Reshaping a minibinder against a Kurthia DNA repair methyltransferase

The surface covered by the binder was a patch of helices and adjoining loops, where lysine and arginine lay among small, polar and aromatic residues. It belonged to methylated-DNA--[protein]-cysteine S-methyltransferase from Kurthia.

Target sequence: MIVYYDSLKGCNDEIFIAATEQGLCFVSNDYDEMVEWLGKAGMTELTQSTQYMKDYTKEFEQYFSGVTTDFSDVKLDLRGTDFQQSVWAELLKVQYGEKCCYSDIAEALGKPSAVRAVANAIGKNPILIVVPCHRVIGKNGKLTGFRSGLTLKKELLTLENIL

Starting minibinder, 87 residues: QRRRRLARAAARFLRRMREAMAEGNYEWLRRVFRAMYRALVDEDSEEARRWLMREFGFESEEELEAAEDAFLDLDDDLIFLLKAEEQ

Computed backbone of the complex, before any changes:
């Protein structure tokens, strides 16, 4: 399976984005993390293509410029267990500039006892920014569960005027 | 000590999962996955918890919880493999 990628300037990091024919499948601030994840998913033919990725990069550039961007027109290729995908679907409902906690997501799924599994699924989100795991904050205000580190999470939250 | 006992329970769980993957025992792996998600997610998980404790020889709820933590941290390649074999 051929995967196309490109990169763009985020807040202070280079952001790498990858897509299949099904849609955007991976977003990170770490090139080696992208290559490793794609390899585990069986996607070993990785090609940089500004032309293929241009509509995706336009959405991210708009987002990083501070424009309210909901990414609703971006087609996603989300890969994970059925439970992980149900969690990420609930995350997609958390709007730009809003925040929630892990238990809000568990309750929305009708599974209030599943907070530990929900937190884990949020931490394994493959498509940063678009699937907004950065908008999940602990009830005590602590920043947890962010795959690419707390620095990026704080920058995204500041950009969205949540912090 | 308690930490050592819990680490051994998690290691036993992971060893069994890796052995099943190497042997291509996908029916058993799917059963373990289903039981673990029921134990972690469902309000009514007692049957799944009992099956897991019996299947892996856990002697306490804490040992099962250590295995659940190990399950949540499993490498993504096992997850992708099981999804591919479903189709």

Every verdict on binding came from predicted structures, so structures and outcomes alike were computed, not measured. The starting binder could not be placed reliably on the target. Each mutant was made from the best design so far, and all swaps refer to binder residues.

1. Leu72Arg/Phe80Gln was predicted to make the binder less potent than the starting design. Both swaps replaced hydrophobic side chains on helix 4 with polar ones. Neither design had a dependable position on the target, so contacts could not explain the difference, and the starting design was kept.

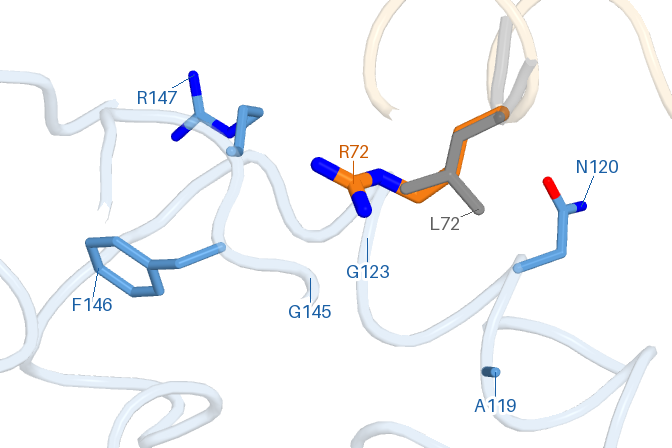
Leu72Arg near target Asn120, Phe146 and Arg147, with the old binder laid onto the new pose, the old side chain gray, the new one orange and target residues blue. These views use one predicted model apiece and draw its polar contacts as dashes; the discussion ignores those that don't recur across predictions.

2. Asp76Asn, set against the starting design, gave stronger predicted binding. The binder now took up a defined position, with Asn76 on helix 4 hydrogen-bonded to target Gln84. An amide is about the size of a carboxylate but is neutral and can donate hydrogen bonds, which may have suited this spot better. This became the best design so far.

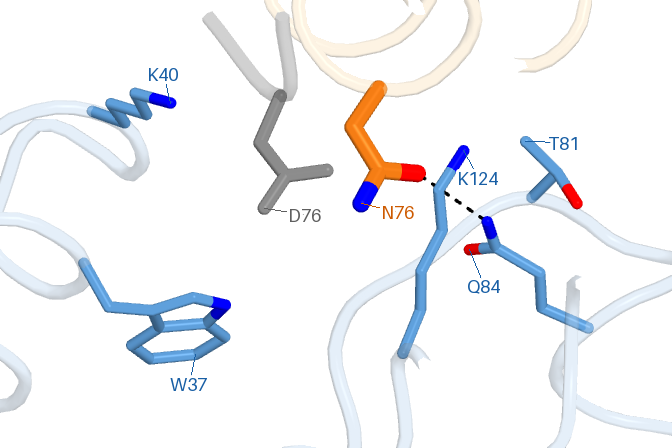
Asp76Asn, with target Trp37, Lys40, Thr81, Gln84 and Lys124.

3. Relative to the best design so far, Leu40Ile/Val41Phe greatly weakened the modelled association. On helix 2, Leu40 had grazed target Ser113, Ala114, Arg116 and Ala117, while Val41 had nestled against target Phe83, Lys111 and Ala114. The mutant lost its defined position and was dropped. A phenyl ring may have been too large for the valine's place, though the branched isoleucine could also have contributed.

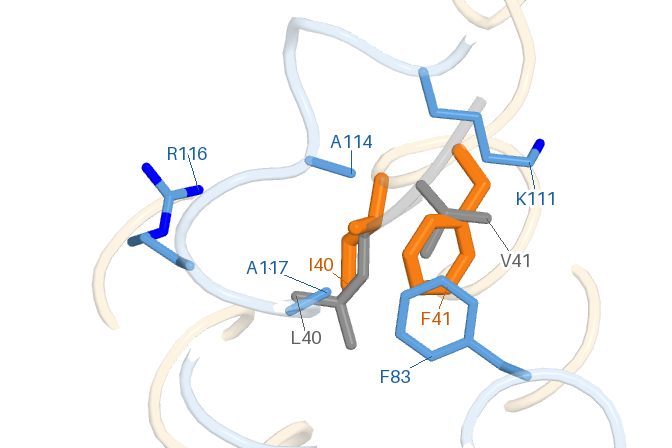
Leu40Ile/Val41Phe, with target Phe83, Lys111, Ala114, Arg116 and Ala117.

4. When introduced into the binder, Asp75Tyr/Asn76Tyr severely impaired predicted binding. Asp75 had formed a salt bridge with target Lys124, next to the hydrogen bond from Asn76 to target Gln84. With the tyrosines, no reliable complex emerged, plausibly because they removed a charge and crowded a site suited to short polar groups. Neither was kept.

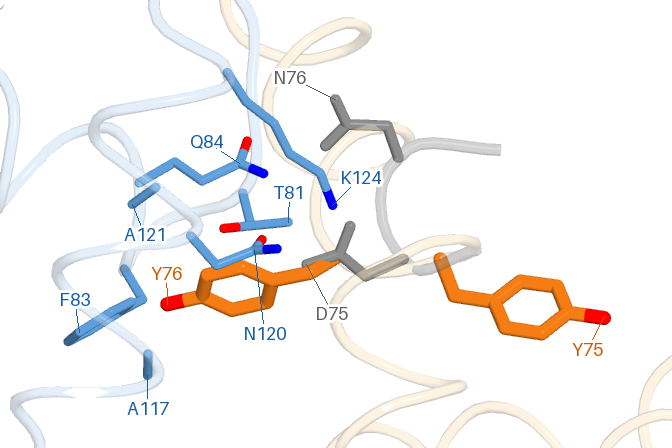
Asp75Tyr/Asn76Tyr laid onto the earlier design's pose, near target Thr81, Gln84, Asn120 and Lys124.

5. With Val41Phe/Asp69Trp, computed binding got much worse. Tryptophan could not replace the salt bridge from Asp69, on helix 4, to target Arg116, and phenylalanine again displaced the valine beside target Phe83. The binder's placement became uncertain, and the pair was discarded. Val41Phe had now featured in two large losses, but never alone.

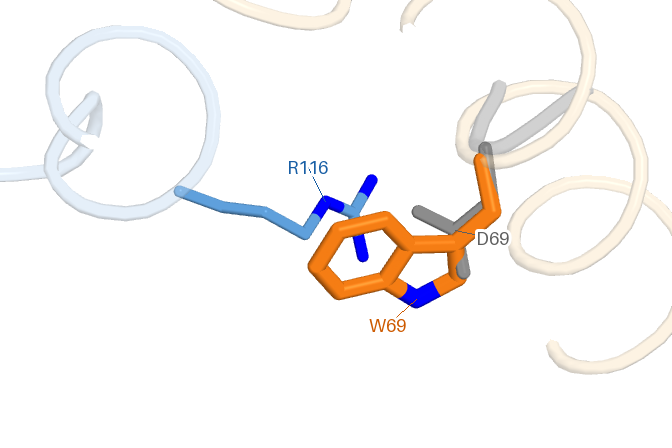
Asp69Trp laid onto the earlier design's pose, beside target Arg116.

6. The Leu40Glu/Asp73Tyr mutant was predicted to be strongly affinity-lowering. The original contacts were light: Leu40 lay by target Ala114, Ala117 and their neighbours, and Asp73 just reached target Lys124. Even so, the mutant had no trustworthy placement and was set aside. A charge next to the alanines, or the loss of an acid near the lysine, may have been costly.

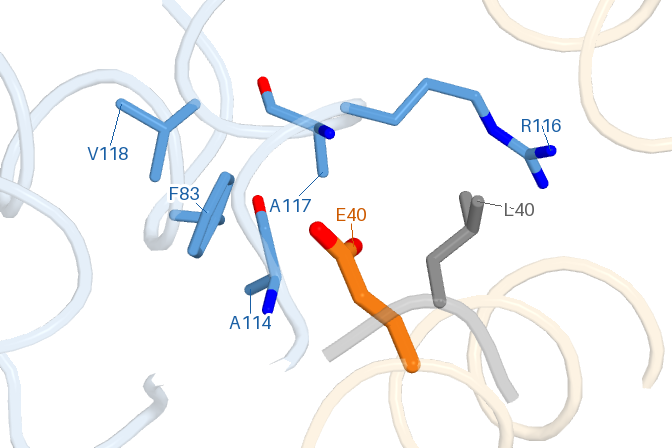
Leu40Glu laid onto the earlier design's pose, near target Phe83, Ala114, Arg116 and Ala117.

7. Asp75Ala/Lys83Glu was expected to leave the binder far less potent than the best design so far. Alanine removed the salt bridge to target Lys124, whereas binder Lys83 had only brushed target Gly80. The complex could no longer be modelled with confidence, and both swaps were dropped. The lost bridge seemed the likelier cause, in line with mutant 4, although neither mutant isolated it.

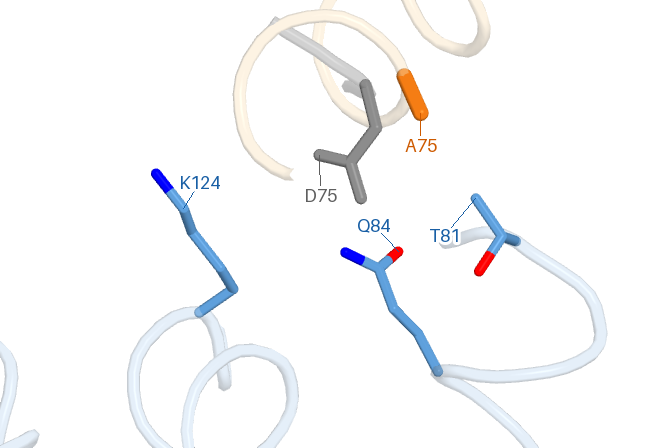
Asp75Ala, with target Thr81, Gln84 and Lys124.

8. Arg16Val/Ile79Phe, compared with the best design so far, gave much stronger predicted binding. Position 16, on helix 1, made no lasting target contact in either form. On helix 4, Ile79 had rested on target Thr81, and Phe79 covered Gly80 as well; glycine leaves the backbone accessible to a flat ring. Elsewhere, binder Asp75 gained a hydrogen bond to target Asn120, and binder Asp77 a salt bridge to target Lys40. These contacts pointed toward the ring without excluding an indirect effect of Val16. Both swaps were carried forward.

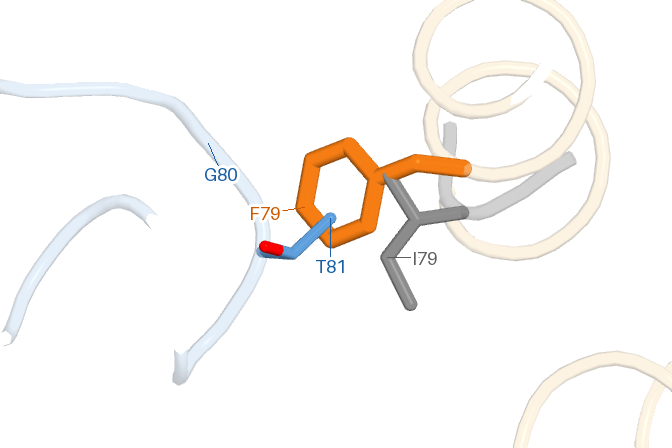
Ile79Phe, with target Gly80 and Thr81.

9. Relative to that design, Asp42Glu/Leu81Phe strengthened the modelled association. Loop residue 42 kept its salt bridge to target Lys111, now with a longer side chain, while position 81 on helix 4 had no consistent target contact before or after. The contacts did not account for the gain. Both swaps were retained.

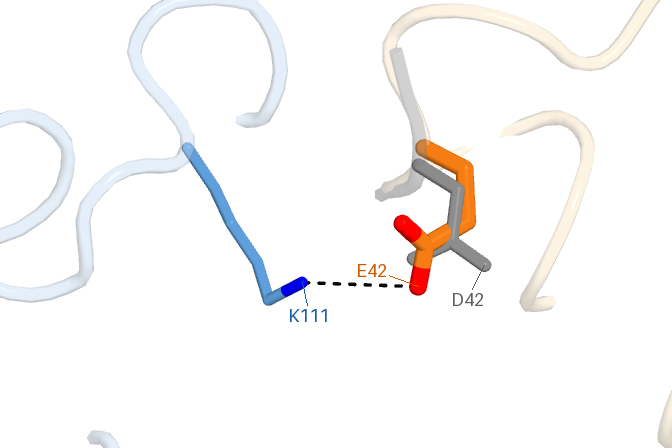
Asp42Glu, with target Lys111.

10. Introducing Asp77Gln impaired predicted binding. Asp77 had paired with target Lys40, but the neutral glutamine found no stable partner, and the hydrogen bond from binder Asp75 to target Asn120 disappeared too. The charge pair therefore probably helped to seat this stretch of helix 4. Asp77 stayed.

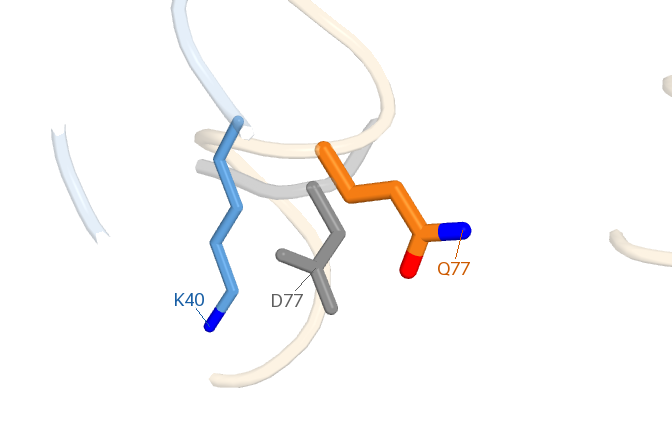
Asp77Gln, with target Lys40.

11. As for Tyr26Phe, computed binding stayed about where it was. Neither ring at this helix 2 position engaged the target consistently, so the hydroxyl presumably mattered little to the interface. The swap was not adopted.

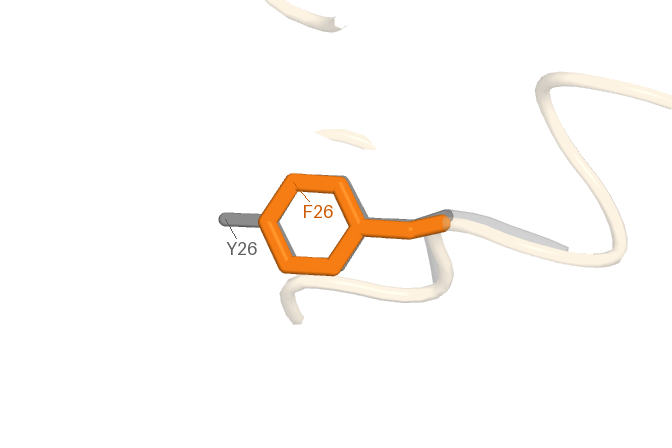
Tyr26Phe, with no target residue close enough to be drawn.

12. Glu42Arg/Leu72Val came out as sharply affinity-lowering in the prediction. Reversing the charge at 42 broke the salt bridge to target Lys111 and left the arginine skimming target Ser113. Binder Glu43 took over the lysine but gave up its hydrogen bonding to Ser113, and binder Val41 lost contact with Lys111. Val72 preserved the leucine's packing against target Asn120 and its backbone hydrogen bond to target Lys124, while binder Asp77 gained packing against target Lys40. The rearranged loop suggested that the charge reversal was responsible, though the smaller valine, a poorer helix former, could not be cleared. Neither was kept.

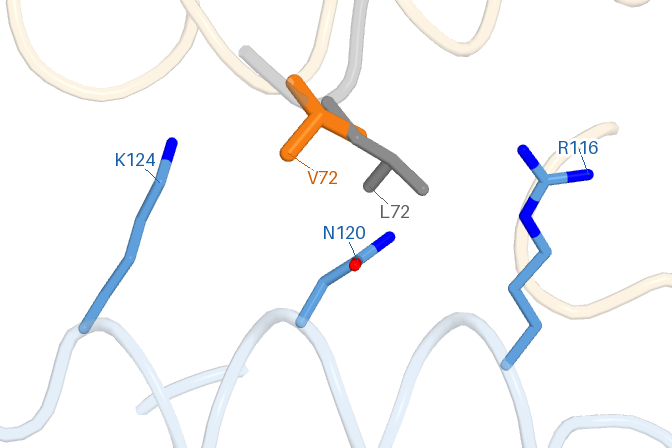
Leu72Val, with target Arg116, Asn120 and Lys124.

13. Glu65Gln/Leu74Ile was predicted to render the binder more potent than the best design so far. On helix 4, residue 65 made only glancing contact with target Arg116 as either acid or amide, and Ile74 just reached target Lys124, where Leu74 had lacked a regular contact. Such marginal changes offered no clear explanation. Both swaps went forward.

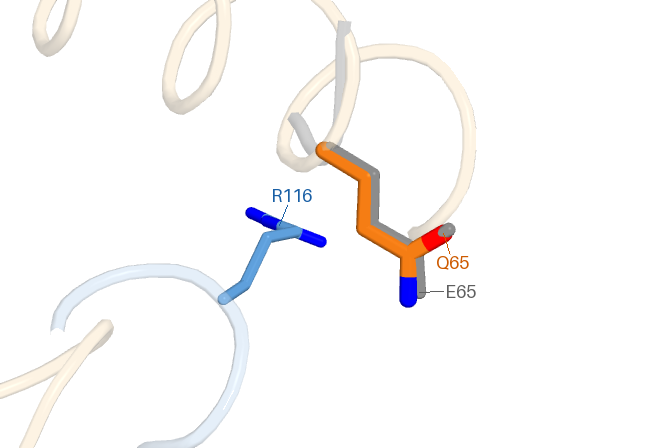
Glu65Gln, with target Arg116.

14. Leu40Phe/Glu43Asp, against the updated design, gave far weaker modelled binding. Asp43 kept a hydrogen bond to target Ser113, and of the leucine's light contacts Phe40 retained only target Ala114. That hardly explained so large a loss. However, every mutant altering Leu40 had fared badly, always alongside another swap, hinting that its shape helped to position helix 2. The pair was rejected.

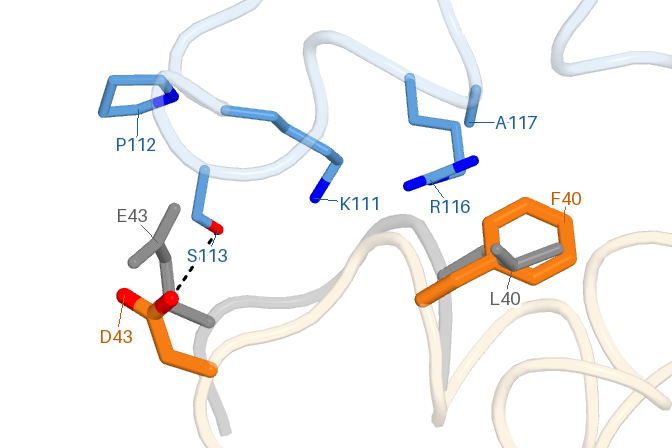
Leu40Phe/Glu43Asp, with target Lys111, Pro112, Ser113, Arg116 and Ala117.

15. Relative to the best design so far, Asn76Thr strengthened the predicted association. Threonine maintained the hydrogen bond to target Gln84, while binder Tyr37 gained one to target Thr81 and binder Asp77 settled against target Lys40. The compact, neutral side chain may have let the surrounding surfaces fit more closely. Thr76 was carried forward.

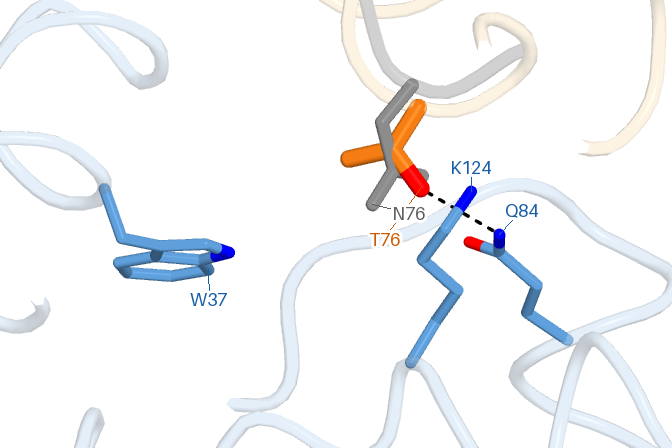
Asn76Thr, with target Trp37, Gln84 and Lys124.

16. When introduced into this binder, Glu42Asp/Glu43Asn had essentially no effect on computed binding. Asp42 still bridged to target Lys111, and Asn43 still hydrogen-bonded to target Ser113. The loop apparently tolerated a shorter acid at 42 together with a neutral polar group at 43. The glutamates were left in place.

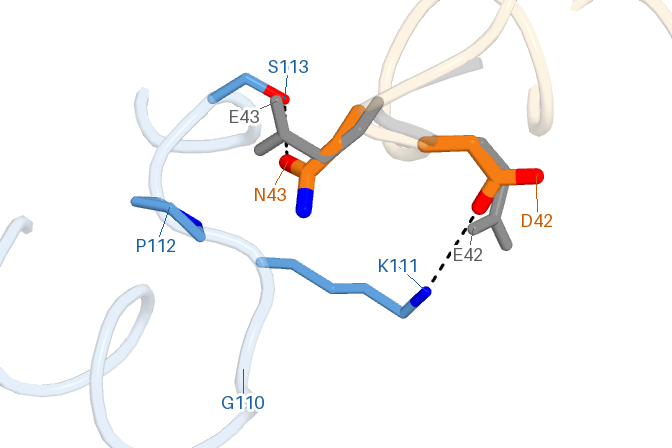
Glu42Asp/Glu43Asn, with target Gly110, Lys111, Pro112 and Ser113.

The best design overall was mutant 15, which differed from the start by Arg16Val/Asp42Glu/Glu65Gln/Leu74Ile/Asp76Thr/Ile79Phe/Leu81Phe. Its interface was modelled with confidence, and its predicted binding was far better than that of the starting design.

Final sequence: QRRRRLARAAARFLRVMREAMAEGNYEWLRRVFRAMYRALVEEDSEEARRWLMREFGFESEEELQAAEDAFLDIDTDLFFFLKAEEQ

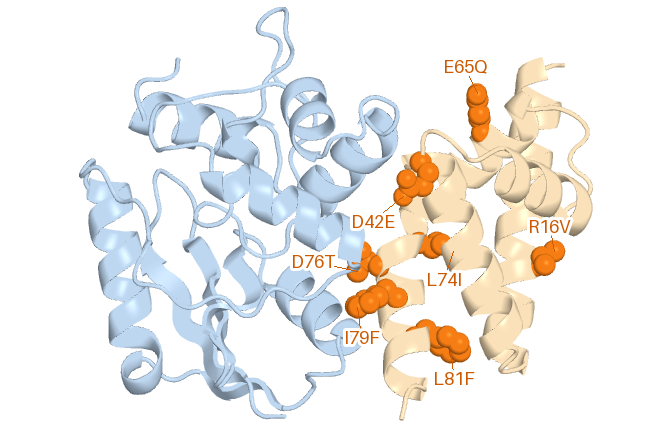
The whole final complex, with the target pale blue, the binder pale orange and side chains that differ from the start as orange spheres.

For this target, the predictions favored an acidic helix 4 facing the basic side chains: binder Glu68 and Asp69 at target Arg116, Asp75 at target Lys124 and Asn120, and Asp77 at target Lys40. Of these acids, only Asp77 was tested alone. Position 76 was the exception, preferring a small, neutral hydrogen-bonding partner for target Gln84, with threonine ahead of asparagine and asparagine ahead of aspartate. In the binder's loop, the favored arrangement was an acid at 42 for target Lys111 and a polar group at 43 for target Ser113.

Hydrophobic and aromatic side chains completed the modelled interface. On helix 4, Leu72 lay against target Ala117 and Asn120, Phe79 over target Gly80 and Thr81, and Phe80 among target Trp37, Lys40, Ala41 and Arg79. From helix 2, Phe33 and Tyr37 met target Thr81, and Tyr37 and Val41 met target Phe83. The predictions argued against neutralizing Asp77 and, on the less direct evidence of paired swaps, against replacing Leu40 or Leu72, removing the acids at 69 and 75, placing a positive charge at 42, or putting large rings at 41 and 76.